The target was a pentapeptide repeat-containing protein from Cyanobacteriota.

Target sequence: MNVATLLQLYKAGKRDFSNVDLSGFNLAGVKLSRINLIRANLAHTVLKGSDLSGGFFIWANLSKADLSGAILIATDFSAANLQGANLAYSKLNEAVLTGSWLQKANLNHADLQGAIVAGANLVEANLRKADLRGTNFYGANLSKADLSEANMAHANLRGANLTGAIMPRQVTRAEKIKGDVPKIEVFKY

Starting minibinder sequence: MSNKTKEEREDKVSELLIKIYKKGKPLDPEKLGDLFKELQKYKKDPEKVFEILDKIIEVLEEIAK

Co-folded model of the target and the binder:
């Protein structure tokens, strides 16, 4: 299957592309919302800025895929392989990442508000400046993850492994009044 | 268990997740998180993988009702 054929079939209403091999393809900026890519091979695929919202990527291989800036709202990545994937600046609001492999994934500036990341492997993941408000990390492995400057308000970290993780800091009221914000490590789970 | 493959179990998991999504039902992140964590831990043990996948299917079937 090639890109032109994929897009023609999708435009014609086909949504089931389970088990397809799209590895290394350039799909930057495509609109493939609600697509079924269950067990698909998307390793090294370029999906930068694409709209994949409401899609199914259960068991899919997305290792080292470029999903930077992608719209992934309510997308299901359960048990997907996202090792080393670039998810920087992506919209993962309410996405399901349960049991996914996210080791060394780049989630810098990603929006994960309300996402379910339970039991996922995020060892050495980059979550700098990510929006993690209401994100459910129950039982997730965040060891050595970089959470610097992430917004973790209302995140569920119960059972998560945070060994060696770099945590965001909190700003005190006195520091806000003076306009200066010294760097201190005050947040711990 | 003896007459189902790993792939058949994974396909059932996928089918149930789609069904739950279409019904707008919430997942159980604690039970599913624990089970998928076990699946990763025992990924090289086929007997345990089958057992854990069957447990995941059971949880998903209950949610999908």
């Amino acid at each position: 299957m090639n890109v032109a054929t994929l897009l023609q079939l999708y435009k014609a209403g086909k949504r089931d592309f389970s088990n397809v091999d799209l590895s290394g393809f350039n799909l930057a900026g495509v609109k493939l919302s609600r697509i079924n890519l269950i067990r698909a091979n998307l390793a090294h695929t370029v999906l930068k800025g694409s709209d994949l919202s409401g899609g199914f990527f259960i068991w899919a291989n997305l290792s080292k895929a470029d999903l930077s800036g992608a719209i992934l709202i309510a997308t299901d990545f359960s048990a997907a392989n996202l090792q080393g994937a670039n998810l920087a600046y992506s919209k993962l609001n309410e996405a399901v990442l349960t049991g996914s492999w996210l080791q060394k994934a780049n989630l810098n500036h990603a929006d994960l508000q309300g996402a379910i990341v339970a039991g996922a492997n995020l060892v050495e993941a980059n979550l700098r400046k990510a929006d993690l408000r209401g994100t459910n990390f129950y039982g997730a492995n965040l060891s050595k993850a970089d959470l610097s400057e992430a917004n973790m308000a209302h995140a569920n970290l119960r059972g998560a492994n945070l060994t060696g993780a770099i945590m965001p800091r909190q700003v005190t009221r006195a520091e806000k009044i003076k306009g200066d914000v010294p760097k201190i490590e005050v947040f711990k789970y | 268990m003896s007459n189902k493959t790993k792939e058949e179990r994974e396909d059932k998991v996928s089918e149930l997740l789609i069904k739950i999504y279409k019904k707008g039902k919430p997942l159980d992140p604690e039970k599913l998180g624990d089970l998928f964590k076990e699946l990763q831990k025992y990924k090289k043990d086929p007997e345990k993988v089958f057992e854990i996948l069957d447990k995941i299917i059971e949880v998903l079937e209950e949610i999908a009702k």

However plausible they seem, all structures and binding effects described here were predicted, not measured.

When valine in place of Leu32 and isoleucine in place of Leu53 were introduced into the starting binder, predicted binding declined sharply. Position 32 only grazed the target's Thr98 with either side chain. Leu53, in the third helix, had rested against the target's Trp59, whereas isoleucine made no lasting contact, and the binder's Leu27 also lost touch with the target's Val96. Both new residues branch close to the backbone, which may have suited the helices poorly. The starting design remained the template, meaning the best design so far, on which each trial was built.

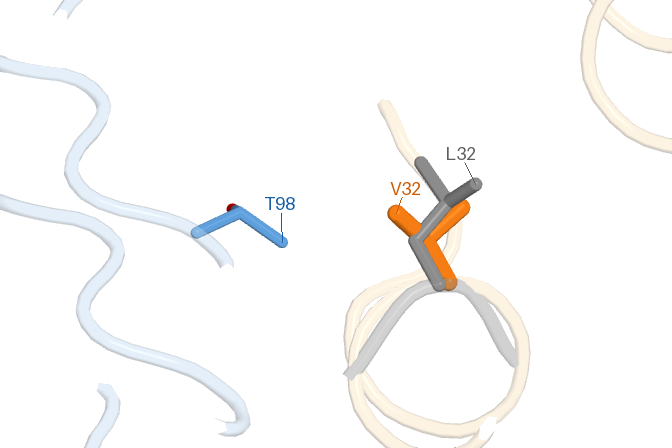
Valine in place of Leu32 near the target's Thr98, with the old side chain in gray, the new one in orange and target residues in blue. Dashes in these pictures mark polar contacts in a single prediction; a bond that most other predictions lack is treated as absent in the text.

With valine in place of Phe36, affinity was expected to fall steeply. The phenylalanine ring, on the second helix, had covered the target's Ala79, Thr98 and Gly99, and the variant could not be placed on the target with confidence. Such small residues leave a shallow surface that a broad ring can lie across, and valine was probably too short to reach it.

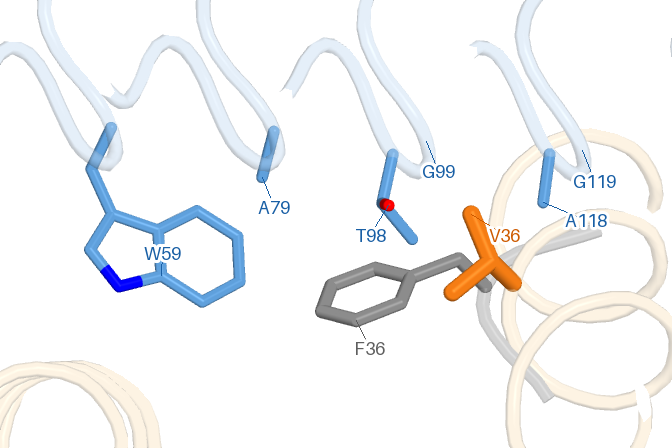
Valine in place of Phe36, with the target's Trp59, Ala79, Thr98 and Gly99.

The variant with methionine in place of Glu10 and glutamine in place of Lys23 showed increased predicted affinity. Glu10 had formed a salt bridge with the target's Arg39. Methionine lay against that arginine instead, keeping both the packing and the backbone hydrogen bond with the target's Trp59. Elsewhere, the binder's Ser14 gained contact with the target's Ile58, and its Phe36 with Trp59. Position 23 had no stable contact before or after, making methionine the likelier contributor, though it was not tested alone. Both edits entered the template.

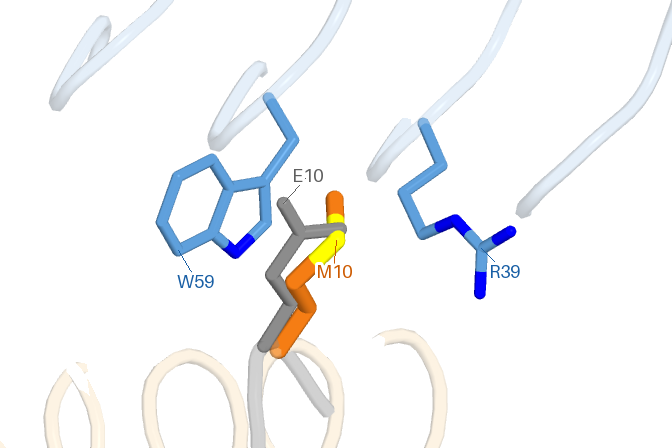
Methionine in place of Glu10, beside the target's Arg39 and Trp59.

When alanine in place of Ser14 and valine in place of Ile18 were introduced into the template, modelled binding declined greatly. Alanine still touched the target's Ile38 and Ile58 but lacked the hydroxyl that had hydrogen-bonded to its Trp59. Valine kept the contact with the target's Phe56, while the binder's Met10 slipped away from the target's Arg39. Neither edit was kept.

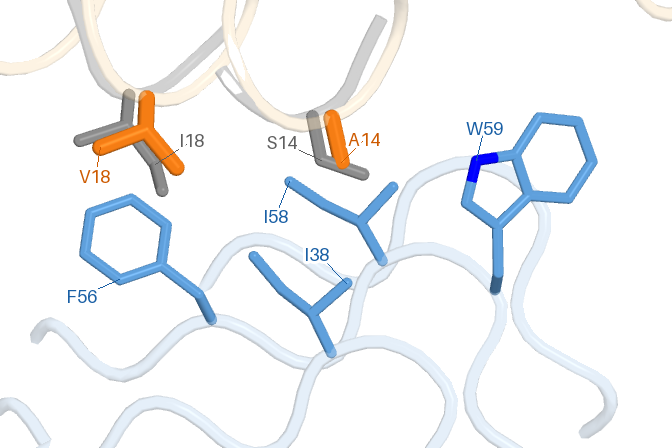
Alanine in place of Ser14 and valine in place of Ile18, with the target's Ile38, Phe56, Ile58 and Trp59.

With alanine in place of Ser14 as the only edit, affinity was expected to decrease, though less severely than with the pair. Contact with the target's Ile38 and Ile58 again survived and the hydrogen bond to its Trp59 again vanished, suggesting that this bond was worth having. The valine at position 18 had apparently added to the cost in that setting. Serine stayed.

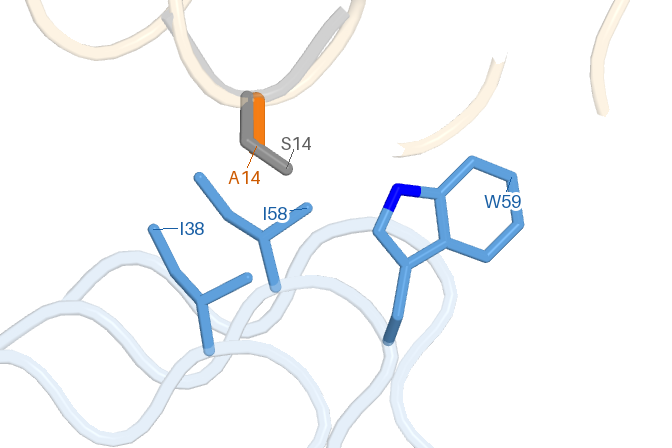
Alanine in place of Ser14, among the target's Ile38, Ile58 and Trp59.

The computed affinity of the variant with asparagine in place of Met10 decreased markedly. Methionine had spanned the target's Arg39 and Trp59, but asparagine gave no reliable bound arrangement. A short polar amide was presumably a poor substitute for a long chain able to lie along both the arginine and the indole ring.

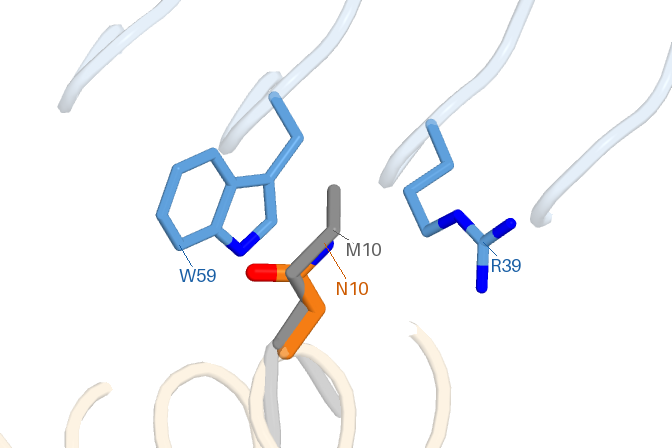
Asparagine in place of Met10, overlaid on the earlier design's pose beside the target's Arg39 and Trp59.

When glutamine in place of Asp34 and serine in place of Gln40 were introduced, predicted binding became much weaker. Asp34 had leaned on the target's Tyr138 and hydrogen-bonded to it, and glutamine did neither. Gln40 had bonded to the target backbone at Gly99 and Ser100 while lying against Trp101, but the shorter serine merely brushed that tryptophan. Either loss on the second helix could have accounted for the drop.

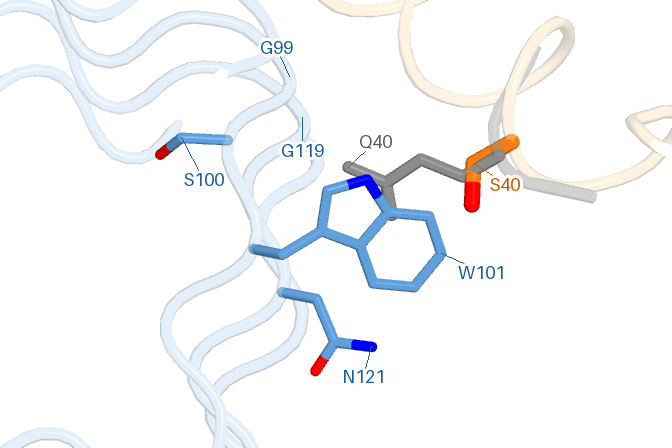
Serine in place of Gln40, near the target's Gly99, Ser100 and Trp101.

With tyrosine in place of Leu17 and arginine in place of Gln40, affinity was predicted to drop a long way. Leu17 had sat against the target's Ile58, and Gln40 against its loop from Gly99 to Trp101. The larger replacements may have crowded these sites, but the modelled complex was too uncertain to show this, and the template was unchanged.

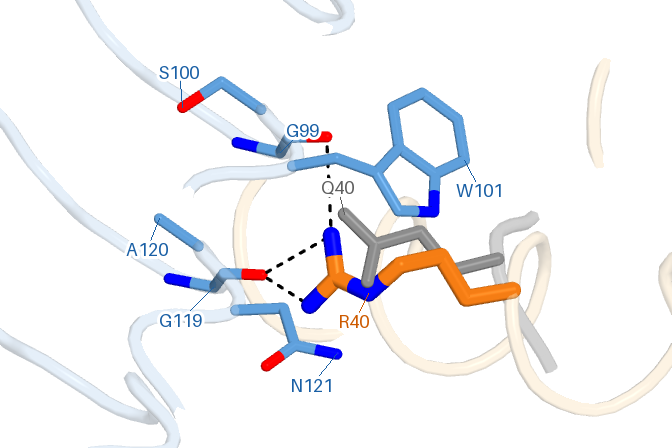
Arginine in place of Gln40, with the target's Gly99 to Trp101 and Gly119 to Asn121.

The variant with alanine in place of Leu53 suffered a large decrease in predicted affinity. Leucine had reached from the third helix to the target's Trp59, and alanine's methyl group fell short. Since isoleucine had also lost this contact, leucine's shape seemed to matter as well as its hydrophobicity, perhaps for the binder's own packing too.

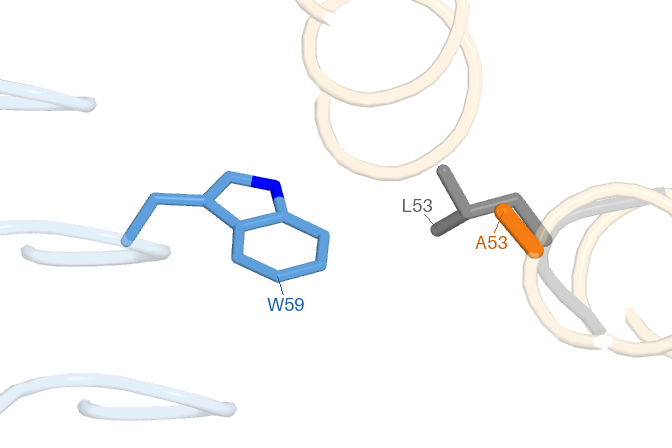
Alanine in place of Leu53, opposite the target's Trp59.

When lysine in place of Tyr21 and asparagine in place of Phe50 were introduced, predicted binding improved. Lysine preserved tyrosine's contact with the target's Phe56 and added hydrogen bonds to the target backbone at Gly54 and Ala74. Its hydrocarbon stem can rest on a ring while its amino group reaches carbonyl oxygens beyond. That offered a reasonable explanation, although position 50, without lasting target contact in either form, could have contributed indirectly. Both edits were carried forward.

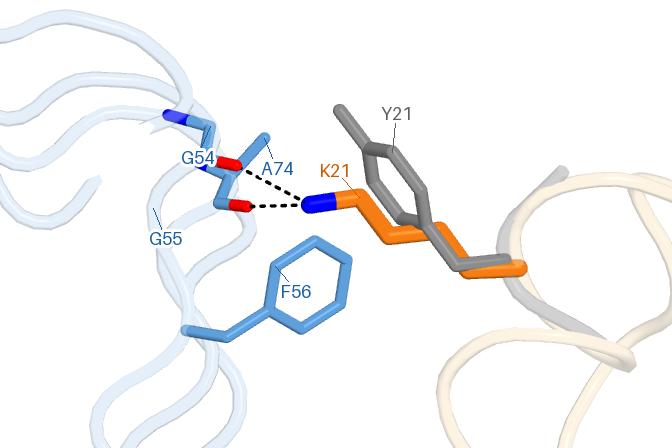
Lysine in place of Tyr21, with the target's Gly54, Gly55, Phe56 and Ala74.

With valine in place of Ile63, affinity was expected to increase. Neither side chain, near the end of the third helix, engaged the target. The binder's Pro29 newly met the target's Ile116, possibly through a small shift of the helices, but the contacts did not really explain the gain. Valine joined the template.

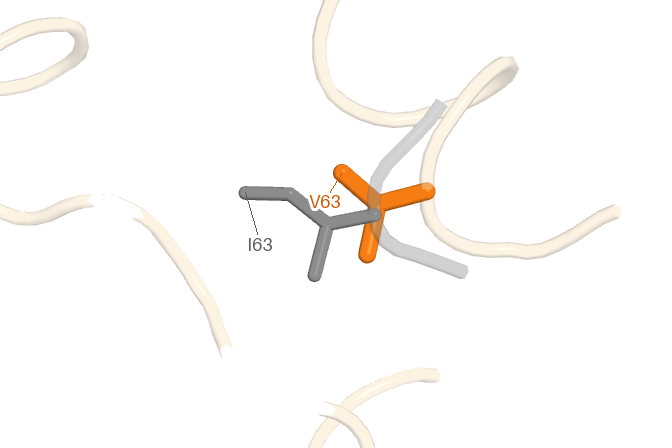
Valine in place of Ile63, with no target residue near enough to be drawn.

The modelled affinity of the variant with leucine in place of Ser14 and isoleucine in place of Gln40 decreased sharply, and no dependable complex emerged. Ser14 had hydrogen-bonded to the target's Trp59, and Gln40 to its backbone at Gly99 and Ser100. Hydrocarbon side chains can supply none of these bonds, and leucine may also have been too bulky for the serine's space. Both edits were dropped.

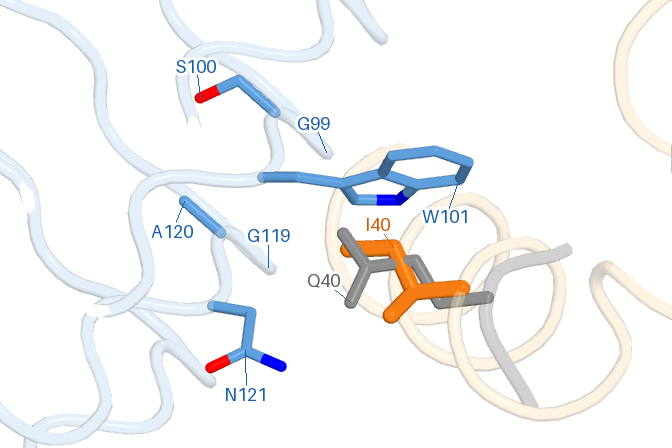
Isoleucine in place of Gln40, beside the target's Gly99, Ser100, Trp101 and Asn121.

When phenylalanine in place of Met10, serine in place of Gly33 and methionine in place of Leu53 were introduced together, computed binding declined steeply. Met10 and Leu53 had both pressed on the target's Trp59, while Gly33 had skimmed its Thr98, Ala118 and Gly119. The variant's position on the target was unresolved. Disturbed packing around the tryptophan and crowding at the former glycine were both possible causes, and the template stood.

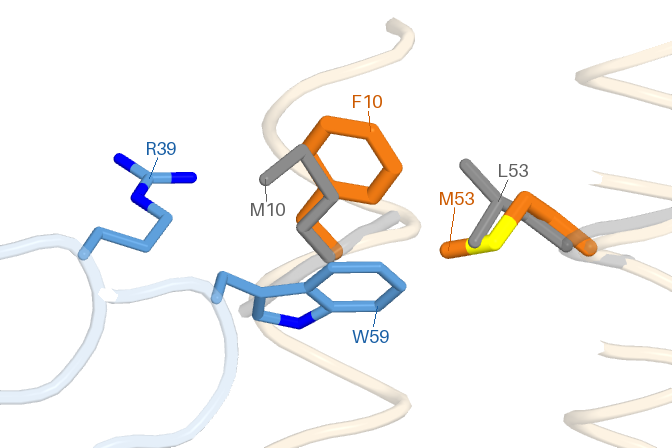
Phenylalanine in place of Met10 and methionine in place of Leu53, with the target's Arg39 and Trp59.

With glutamine in place of Met10 and arginine in place of Gln40, affinity was expected to decrease greatly. Glutamine kept the contacts with the target's Trp59 and hydrogen-bonded to its Arg39 instead of packing there. Arginine stayed on the target's Gly99 and Trp101, exchanged the backbone bond at Ser100 for one at Gly119, and reached Asn121. These reasonable-looking contacts did not explain so large a loss. The cost of stripping water from more polar groups may have played a part. Neither edit was retained.

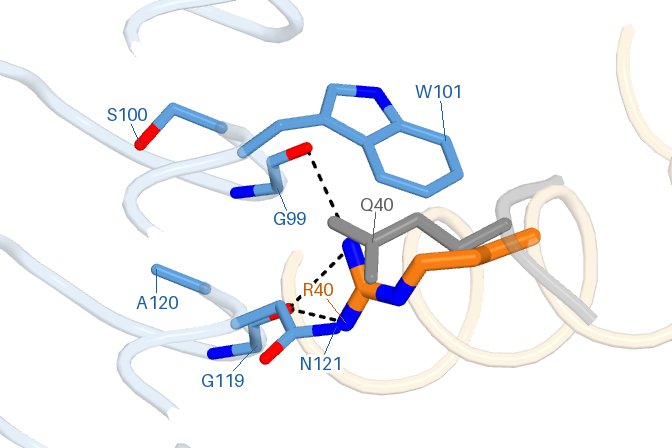
Arginine in place of Gln40, among the target's Gly99, Ser100, Trp101, Gly119 and Asn121.

The variant with valine in place of Ile18, valine in place of Pro29 and methionine in place of Leu32 gained predicted affinity. The target partners were unchanged: position 18 met Phe56, position 29 met Ile116, and position 32 lightly touched Thr98. The contacts therefore gave no reason for the gain, and no single edit could be credited. Valine at position 18 had seemed costly alongside alanine at 14, so its effect either depended on its neighbours or was outweighed here. All three edits were kept.

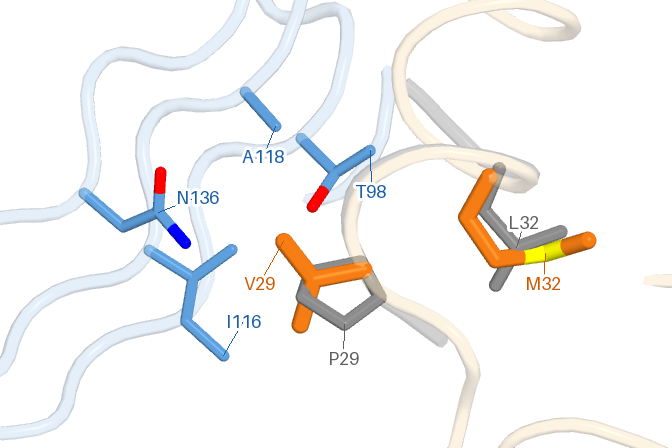
Valine in place of Pro29 and methionine in place of Leu32, with the target's Thr98, Ile116, Ala118 and Asn136.

That variant was the best overall, with a confidently modelled interface and far better predicted binding than the start. It carried the new residues Met10, Val18, Lys21, Gln23, Val29, Met32, Asn50 and Val63.

Final sequence: MSNKTKEERMDKVSELLVKIKKQGKPLDVEKMGDLFKELQKYKKDPEKVNEILDKIIEVLEEVAK

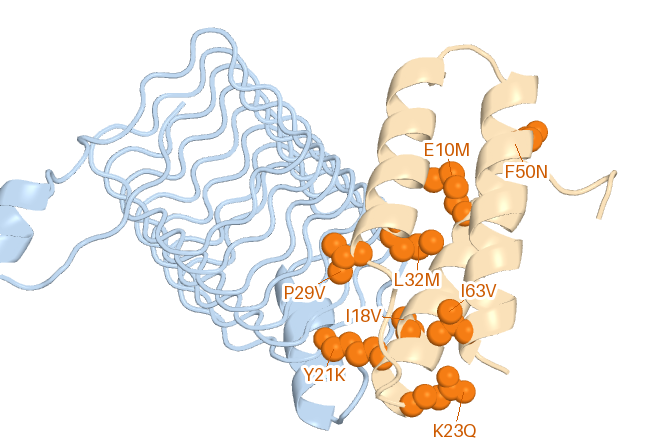
The whole final complex, with the target in pale blue, the binder in pale orange and side chains that differ from the start as orange spheres.

The predictions favored a binder that surrounded the target's Trp59 with nonpolar side chains, namely Met10, Val13, Phe36, Leu39 and Leu53, and offered it a hydrogen bond from a small serine at 14. Along the first helix, Glu7, Met10 and a salt bridge from Asp11 held the target's Arg39, while aliphatic residues at 17 and 18 covered its Ile58 and Phe56. The binder's Lys21 also lay on Phe56 and, in the final model, retained its bond to the target backbone at Ala74.

On the second helix, the predictions favored a broad ring at 36 over the target's Ala79, Thr98 and Gly99, and a glutamine at 40 bonded to the target backbone beside Trp101, which the binder's Lys43 also touched. The acidic Glu30 and Asp34 met the target's Tyr138, with Glu30 also pairing with its Arg158. Val29 rested on the target's Ile116, and Lys37 reached its Gly119 and Gly139.

The clearest things to avoid, each predicted from a single edit, were a short polar residue at 10, loss of the hydroxyl at 14, and smaller side chains at 36 or 53. Every replacement of Gln40 also came with much weaker predicted binding, though always alongside another edit.